# Nanobody substitutions against a cell wall assembly protein

The target is a cell wall assembly protein from Betaproteobacteria.

Target sequence: MPFDLNERYVAEAEAKLGAVLPASYRSAMMVANGGEIAVGAEDWFLYPILDQSDKRRIARTCNDIVAETKTQAEQANFPSHAVALGNNGAGDQLLFLRAGDAFEPSVYVWSHETGELTRVVVDFGRLERL

Starting nanobody, numbered sequentially along its chain: EVQLVESGGGLVQPGGSLRLSCAASGFTFSKYYMSWVRQAPGKGLEWIGRISTSGRAVYNPSLKSLVTISRDNSKNTLYLQMNSLRAEDTATYYCATVPTHNQPDAEIYWGQGTTVTVSS

Every structure and binding outcome here is computed rather than measured.

## 1. Positions 50 and 98

With threonine in place of Arg50 and tryptophan in place of Val98, the binder's predicted interface becomes far weaker than that of its parent, the starting design. In the parent, Arg50 of the CDR2 loop packs against and hydrogen-bonds to target Asn63, and forms a salt bridge with target Glu68. Binder Val98, in CDR3, rests against target Cys62. The variant cannot be placed reliably, so its contacts are unknown; lost charge, added bulk or both could be responsible.

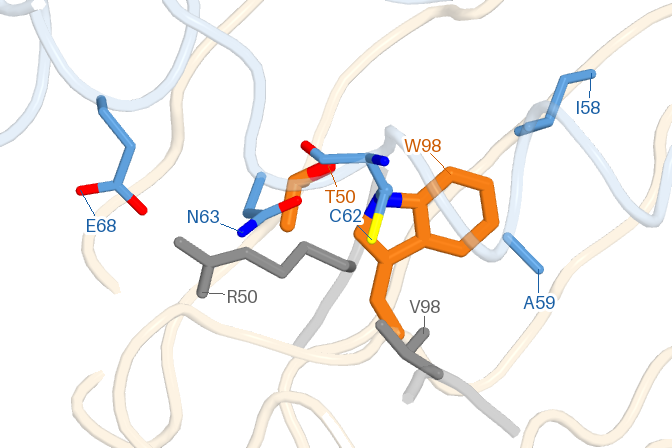
Threonine in place of Arg50 and tryptophan in place of Val98, with old side chains gray, new ones orange and target residues, including Cys62, Asn63 and Glu68, blue. Each close-up shows one of several predicted models, with close polar atoms joined by dashes; the text goes by what most predictions agree on, which may be fewer bonds.

## 2. Positions 99 and 108

With leucine in place of Pro99 and threonine in place of Ile108, predicted affinity falls sharply. Both original CDR3 residues lie against target Ala59 and Arg60. No dependable binding geometry emerges, but removing proline may loosen the loop, and threonine offers less nonpolar surface than isoleucine.

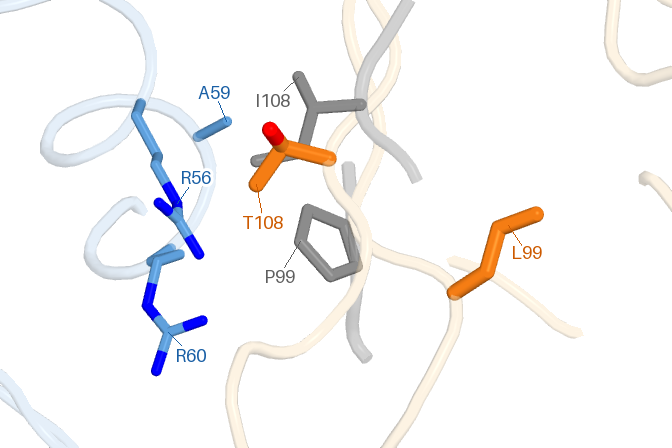
Leucine in place of Pro99 and threonine in place of Ile108, with target Arg56, Ala59 and Arg60.

## 3. Positions 58 and 108

The substitutions are threonine in place of Val58 and tryptophan in place of Ile108, and the prediction is greatly weakened binding. The parent's Val58, in CDR2, meets target Ala67, while its Ile108 meets target Ala59 and Arg60. The new contacts are uncertain. Either a hydroxyl at the first site or a large ring at the second might disturb the packing.

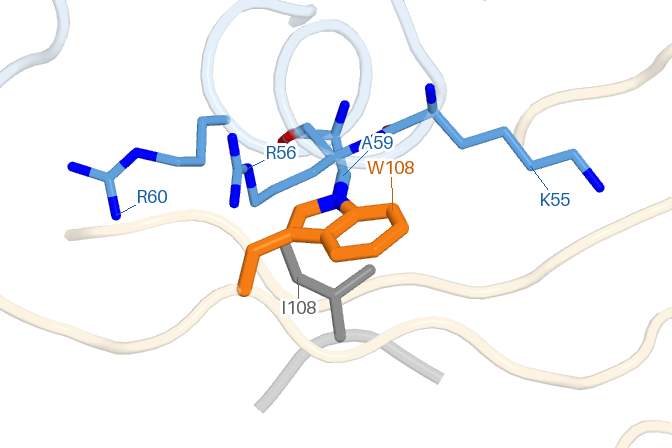
Tryptophan in place of Ile108, with target Lys55, Arg56, Ala59 and Arg60.

## 4. Positions 58 and 98

The variant with lysine in place of Val58 and threonine in place of Val98 trails the parent by a wide margin in predicted binding. The valines cover target Ala67 and Cys62, both small and fairly nonpolar. Polar replacements may suit these partners poorly, though there is no trustworthy complex to confirm it.

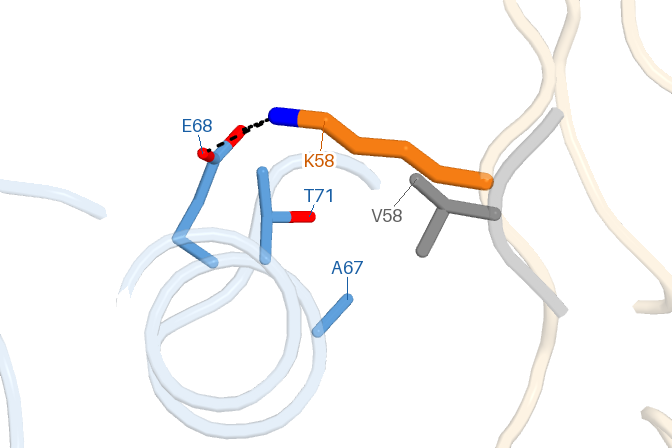
Lysine in place of Val58, with target Ala67, Glu68 and Thr71.

## 5. Position 50

Modelling histidine in place of Arg50 suggests poorer binding, and this time the effect belongs to a single position. Histidine is shorter than arginine and mostly uncharged at neutral pH. Its placement is unresolved, but it probably cannot reproduce both the hydrogen bond to target Asn63 and the salt bridge to target Glu68.

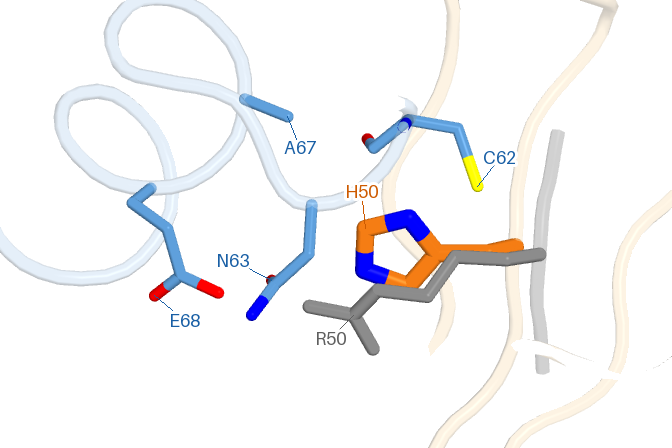
Histidine in place of Arg50, with target Cys62, Asn63, Ala67 and Glu68.

## 6. Positions 33 and 100

With phenylalanine in place of Tyr33 and glutamine in place of Thr100, the interface is predicted to become stronger. Neither original residue touches the target consistently. Binder Phe33, in CDR1, lacks tyrosine's hydroxyl and just grazes target Asn63, while binder Gln100, in CDR3, finds no steady partner. Elsewhere, framework Pro61 gains packing against target Lys16. These small shifts do not clearly explain the gain or say which substitution matters. Both carry forward into the new parent.

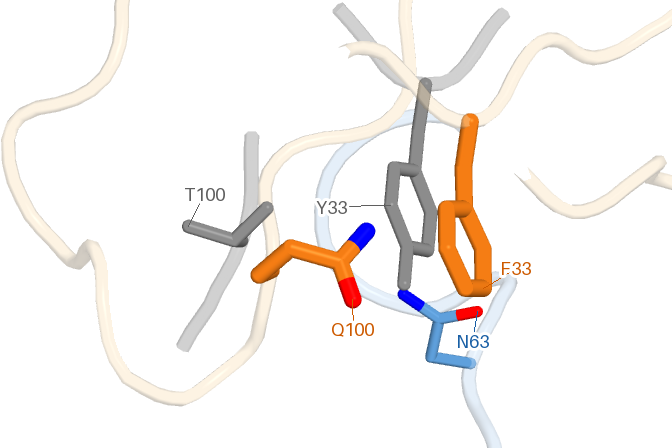
Phenylalanine in place of Tyr33 and glutamine in place of Thr100, with target Asn63.

## 7. Positions 50 and 101

With phenylalanine in place of Arg50 and isoleucine in place of His101, expected affinity is greatly reduced. In this parent, His101 of CDR3 leans on target Tyr47, and binder Arg50 still engages target Asn63 and Glu68. Neither new side chain can form hydrogen bonds or salt bridges, a plausible cost, although the variant's position on the target is unclear.

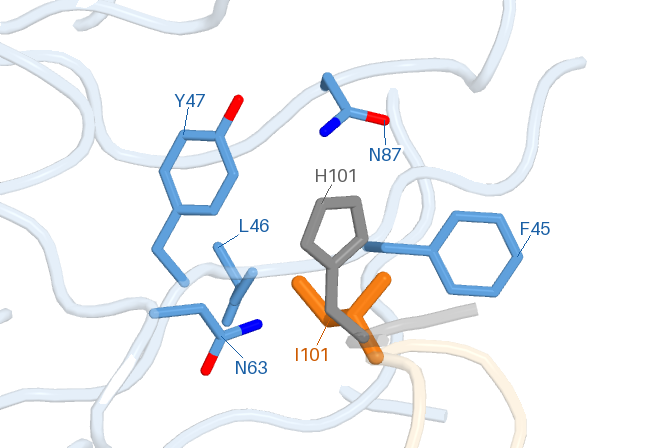
Isoleucine in place of His101, with target Phe45, Tyr47 and Asn63.

## 8. Positions 50 and 98

For serine in place of Arg50 and tyrosine in place of Val98, the computed verdict is much weaker binding than the parent's. No convincing arrangement is found. Serine is uncharged and probably too short to reach target Glu68, while tyrosine may crowd target Cys62.

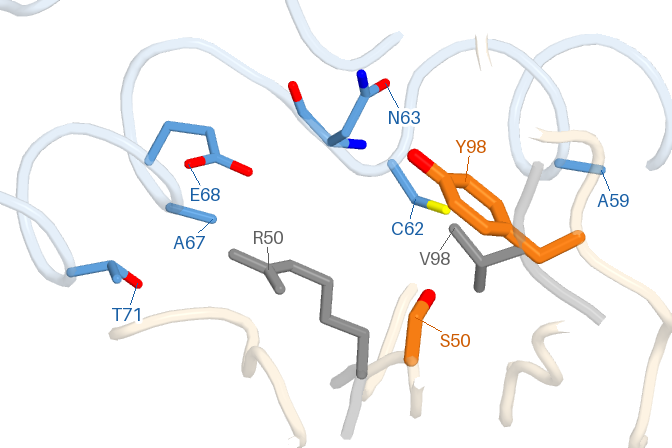
Serine in place of Arg50 and tyrosine in place of Val98, with target Cys62, Asn63 and Glu68.

## 9. Positions 50 and 108

Predicted binding with proline in place of Arg50 and leucine in place of Ile108 falls far behind the parent's. Proline cannot supply arginine's polar bonds to target Asn63 and Glu68, and it constrains the backbone. Leucine stays nonpolar but moves the branch point of a side chain that fits against target Ala59 and Arg60. The new contacts are unknown, and the two effects cannot be separated.

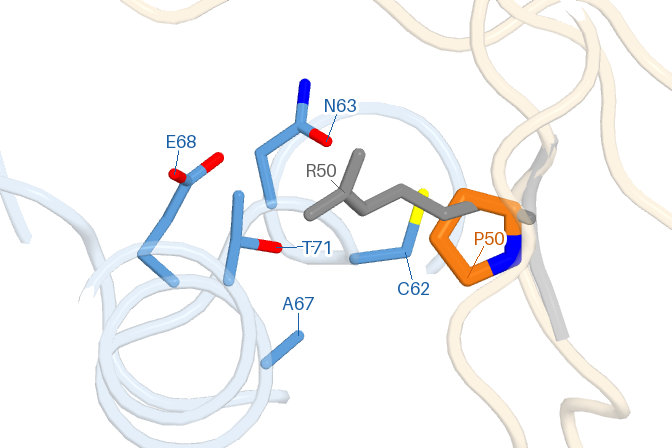
Proline in place of Arg50, overlaid on the parent's pose, with target Asn63, Glu68 and Thr71.

## 10. Position 98

The calculation for tyrosine in place of Val98 points to far poorer binding. Binder Arg50 is intact here, so the tyrosine alone is enough to cause a large loss. A reasonable inference, without a reliable structure, is that the space beside target Cys62 fits compact valine much better than an aromatic ring.

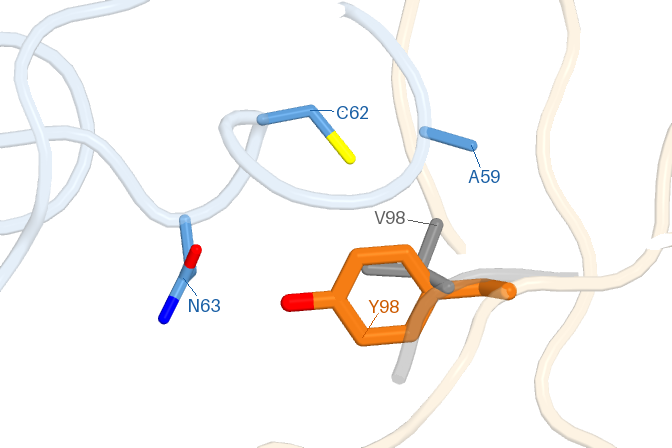
Tyrosine in place of Val98, with target Ala59, Cys62 and Asn63.

## 11. Positions 35 and 98

With lysine in place of Ser35 and isoleucine in place of Val98, the modelled interface becomes much weaker. The parent's Ser35, in CDR1, brushes target Cys62, the same residue its Val98 packs against. Both replacements are larger and lysine adds a charge, so the site may be overfilled, though the geometry remains unsettled.

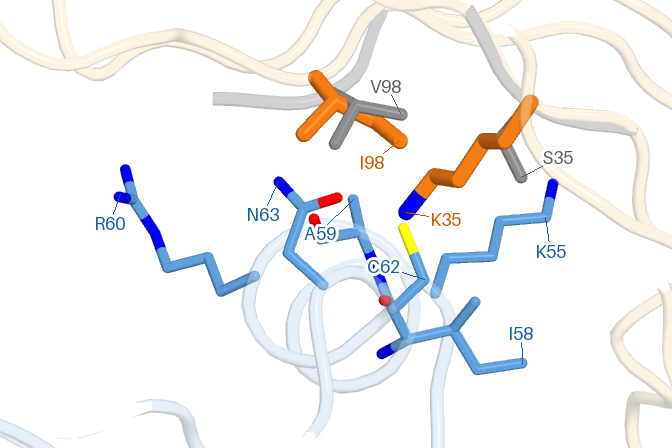
Lysine in place of Ser35 and isoleucine in place of Val98, overlaid on the parent's pose, with target Ile58, Ala59 and Cys62.

## 12. Positions 58 and 98

With leucine in place of Val58 and glycine in place of Val98, predicted affinity is reduced. The variant has no well-defined placement. Leucine could be too long beside target Ala67, and glycine leaves no side chain to cover target Cys62.

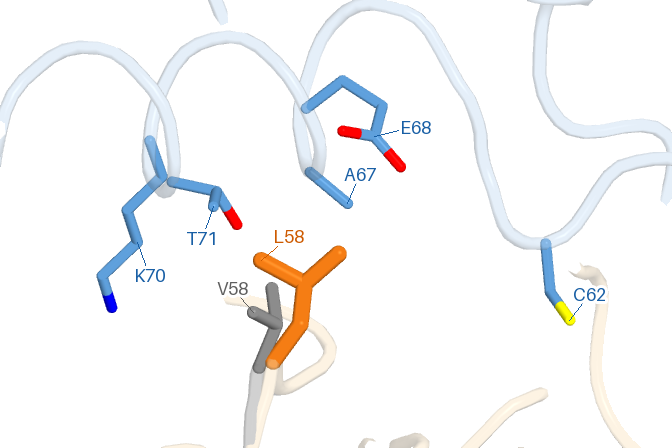
Leucine in place of Val58, overlaid on the parent's pose, with target Ala67, Lys70 and Thr71.

## 13. Positions 50 and 97

Here the binder has glycine in place of Arg50 and glutamine in place of Thr97, and the prediction is severely weakened binding. Glycine removes the side chain that holds target Asn63 and Glu68. Binder Thr97, in CDR3, only skims target Ala59, and the modelled complex is too uncertain to show what the longer glutamine does.

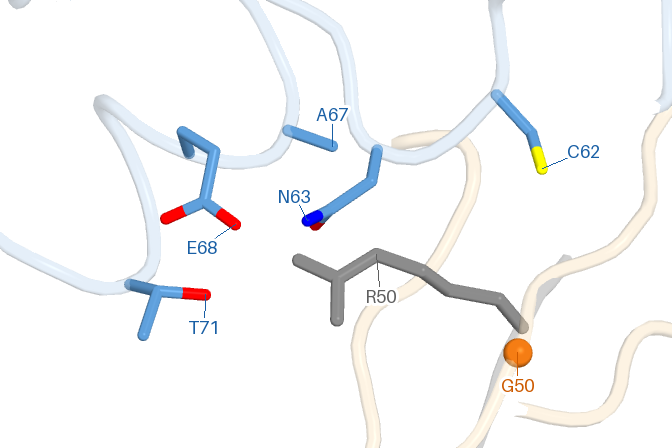
Glycine in place of Arg50, with target Asn63, Glu68 and Thr71.

## 14. Positions 99 and 104

The variant with tyrosine in place of Pro99 and aspartate in place of Pro104 lags far behind the parent in computed binding. Binder Pro99 sits against target Ala59 and Arg60, and the backbone of binder Pro104 hydrogen-bonds to that arginine. The new contacts cannot be read, but the prolines may hold CDR3 in a shape that fits there.

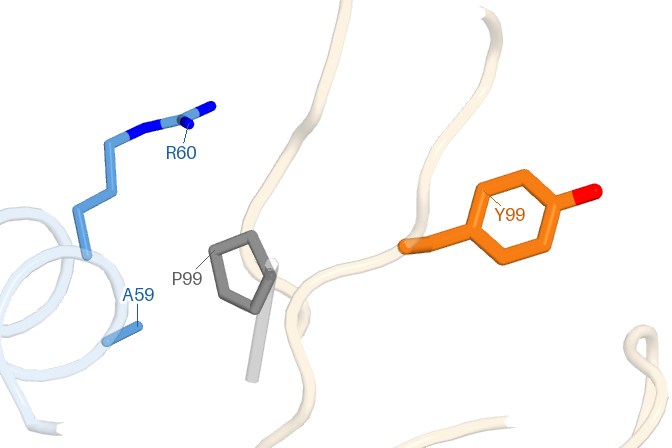
Tyrosine in place of Pro99, overlaid on the parent's pose, with target Ala59 and Arg60.

## 15. Position 102

Modelling aspartate in place of Asn102 suggests better binding. This CDR3 residue packs against target Phe45 both before and after, so the contacts do not explain the gain. Aspartate keeps nearly the same shape while adding a negative charge, which might complement positive target residues such as Arg60. This variant becomes the parent.

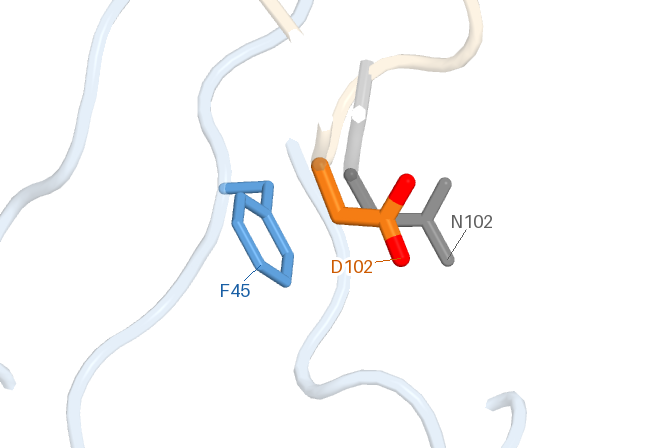
Aspartate in place of Asn102, with target Phe45.

## 16. Positions 56 and 105

With lysine in place of the binder's Arg56 and asparagine in place of its Asp105, the interface is expected to strengthen. In CDR2, lysine keeps the positive charge and the salt bridge to target Glu74. In CDR3, asparagine removes a negative charge and, like aspartate, only lightly touches target Arg60. The unchanged contacts single out neither substitution, and both pass into the new parent.

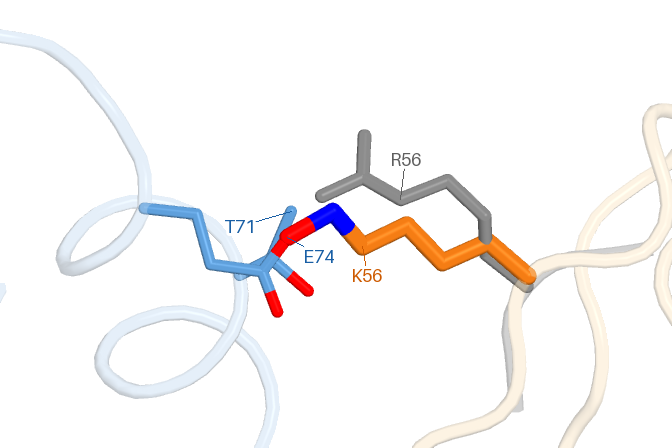
Lysine in place of binder Arg56, with target Thr71 and Glu74.

## 17. Positions 102 and 105

With alanine in place of Asp102 and aspartate in place of Asn105, predicted affinity drops steeply. Alanine loses the packing against target Phe45, while the restored aspartate still just grazes target Arg60. Binder Arg50 trades its hydrogen bond to target Asn63 for one to the backbone of target Cys62. Binder Pro61 and His101 also lose their packing against target Lys16 and Tyr47, respectively, which suggests a wider shift across the interface.

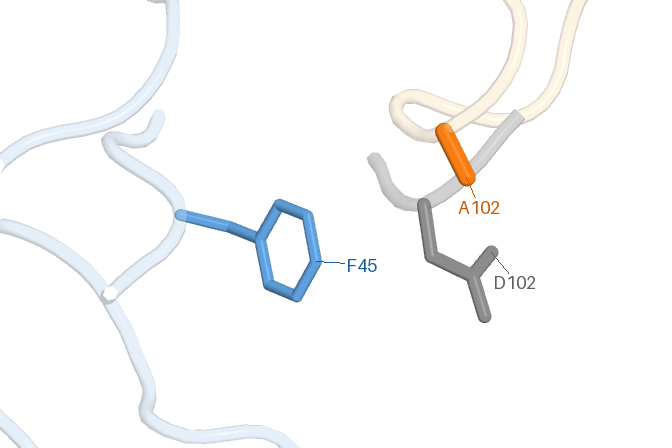
Alanine in place of Asp102, with target Phe45.

## 18. Position 102

For valine in place of Asp102, the computed result is far weaker binding than the parent's. Valine leaves target Phe45 and makes only a glancing contact with target Arg60. Binder His101 moves onto target Phe45, giving up target Tyr47 and Asn63, and binder Pro61 loses target Lys16. Aspartate may therefore help position the loop, so an aromatic neighbour does not necessarily call for a more hydrophobic side chain.

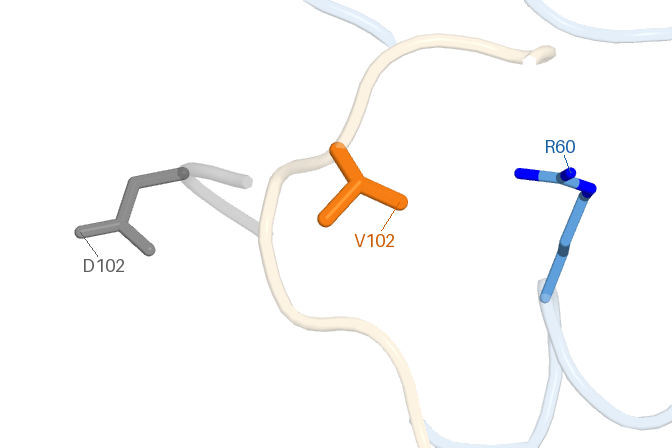
Valine in place of Asp102, with the parent overlaid on the variant's pose and target Arg60 drawn.

## The resulting design

The best design is variant 16, with far better predicted binding than the start and a modelled interface of moderate confidence. It carries the new residues Phe33, Lys56, Gln100, Asp102 and Asn105.

Final sequence: EVQLVESGGGLVQPGGSLRLSCAASGFTFSKYFMSWVRQAPGKGLEWIGRISTSGKAVYNPSLKSLVTISRDNSKNTLYLQMNSLRAEDTATYYCATVPQHDQPNAEIYWGQGTTVTVSS

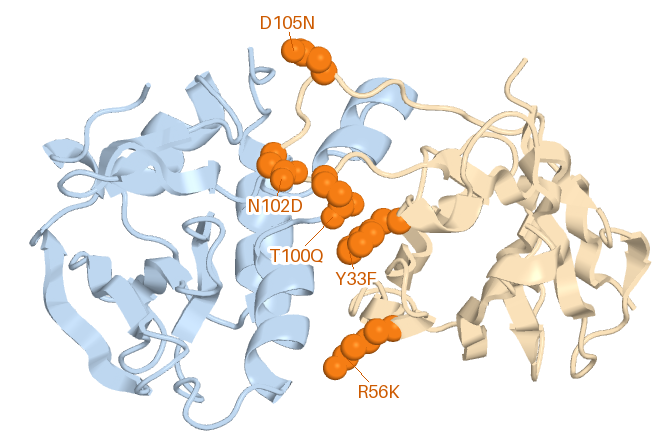
The final complex, with the target pale blue, the binder pale orange and side chains that differ from the start as orange spheres.

## What this target wants from a binder

The predictions favor positive side chains facing the target's helical glutamates. Binder Arg50 pairs with target Glu68 and hydrogen-bonds to target Asn63 and Thr71, while lysine or arginine at binder position 56 pairs with target Glu74. They also favor compact nonpolar packing: binder Val58 against target Ala67 and Lys70, binder Val98 against target Cys62, and binder Pro99 and Ile108 around target Arg60.

In CDR3, aspartate is the preferred residue among those tried at 102, beside target Phe45. Binder His101 packs against target Tyr47 and Asn63 and hydrogen-bonds to target Glu68, and binder Pro104 and Ala106 make backbone hydrogen bonds to target Arg60. The binder's framework adds Val37, Leu45, Trp47, Tyr94 and Trp110 around target Lys55 and Ile58, although no variant tests them.

The predictions argue most directly against histidine at binder position 50, tyrosine at 98 and valine at 102, each tested alone. More broadly, they disfavor every variant that replaces binder Arg50, Val58, Val98, Pro99 or Ile108, though much of that evidence comes from paired substitutions. They favor keeping that core and making conservative changes around it.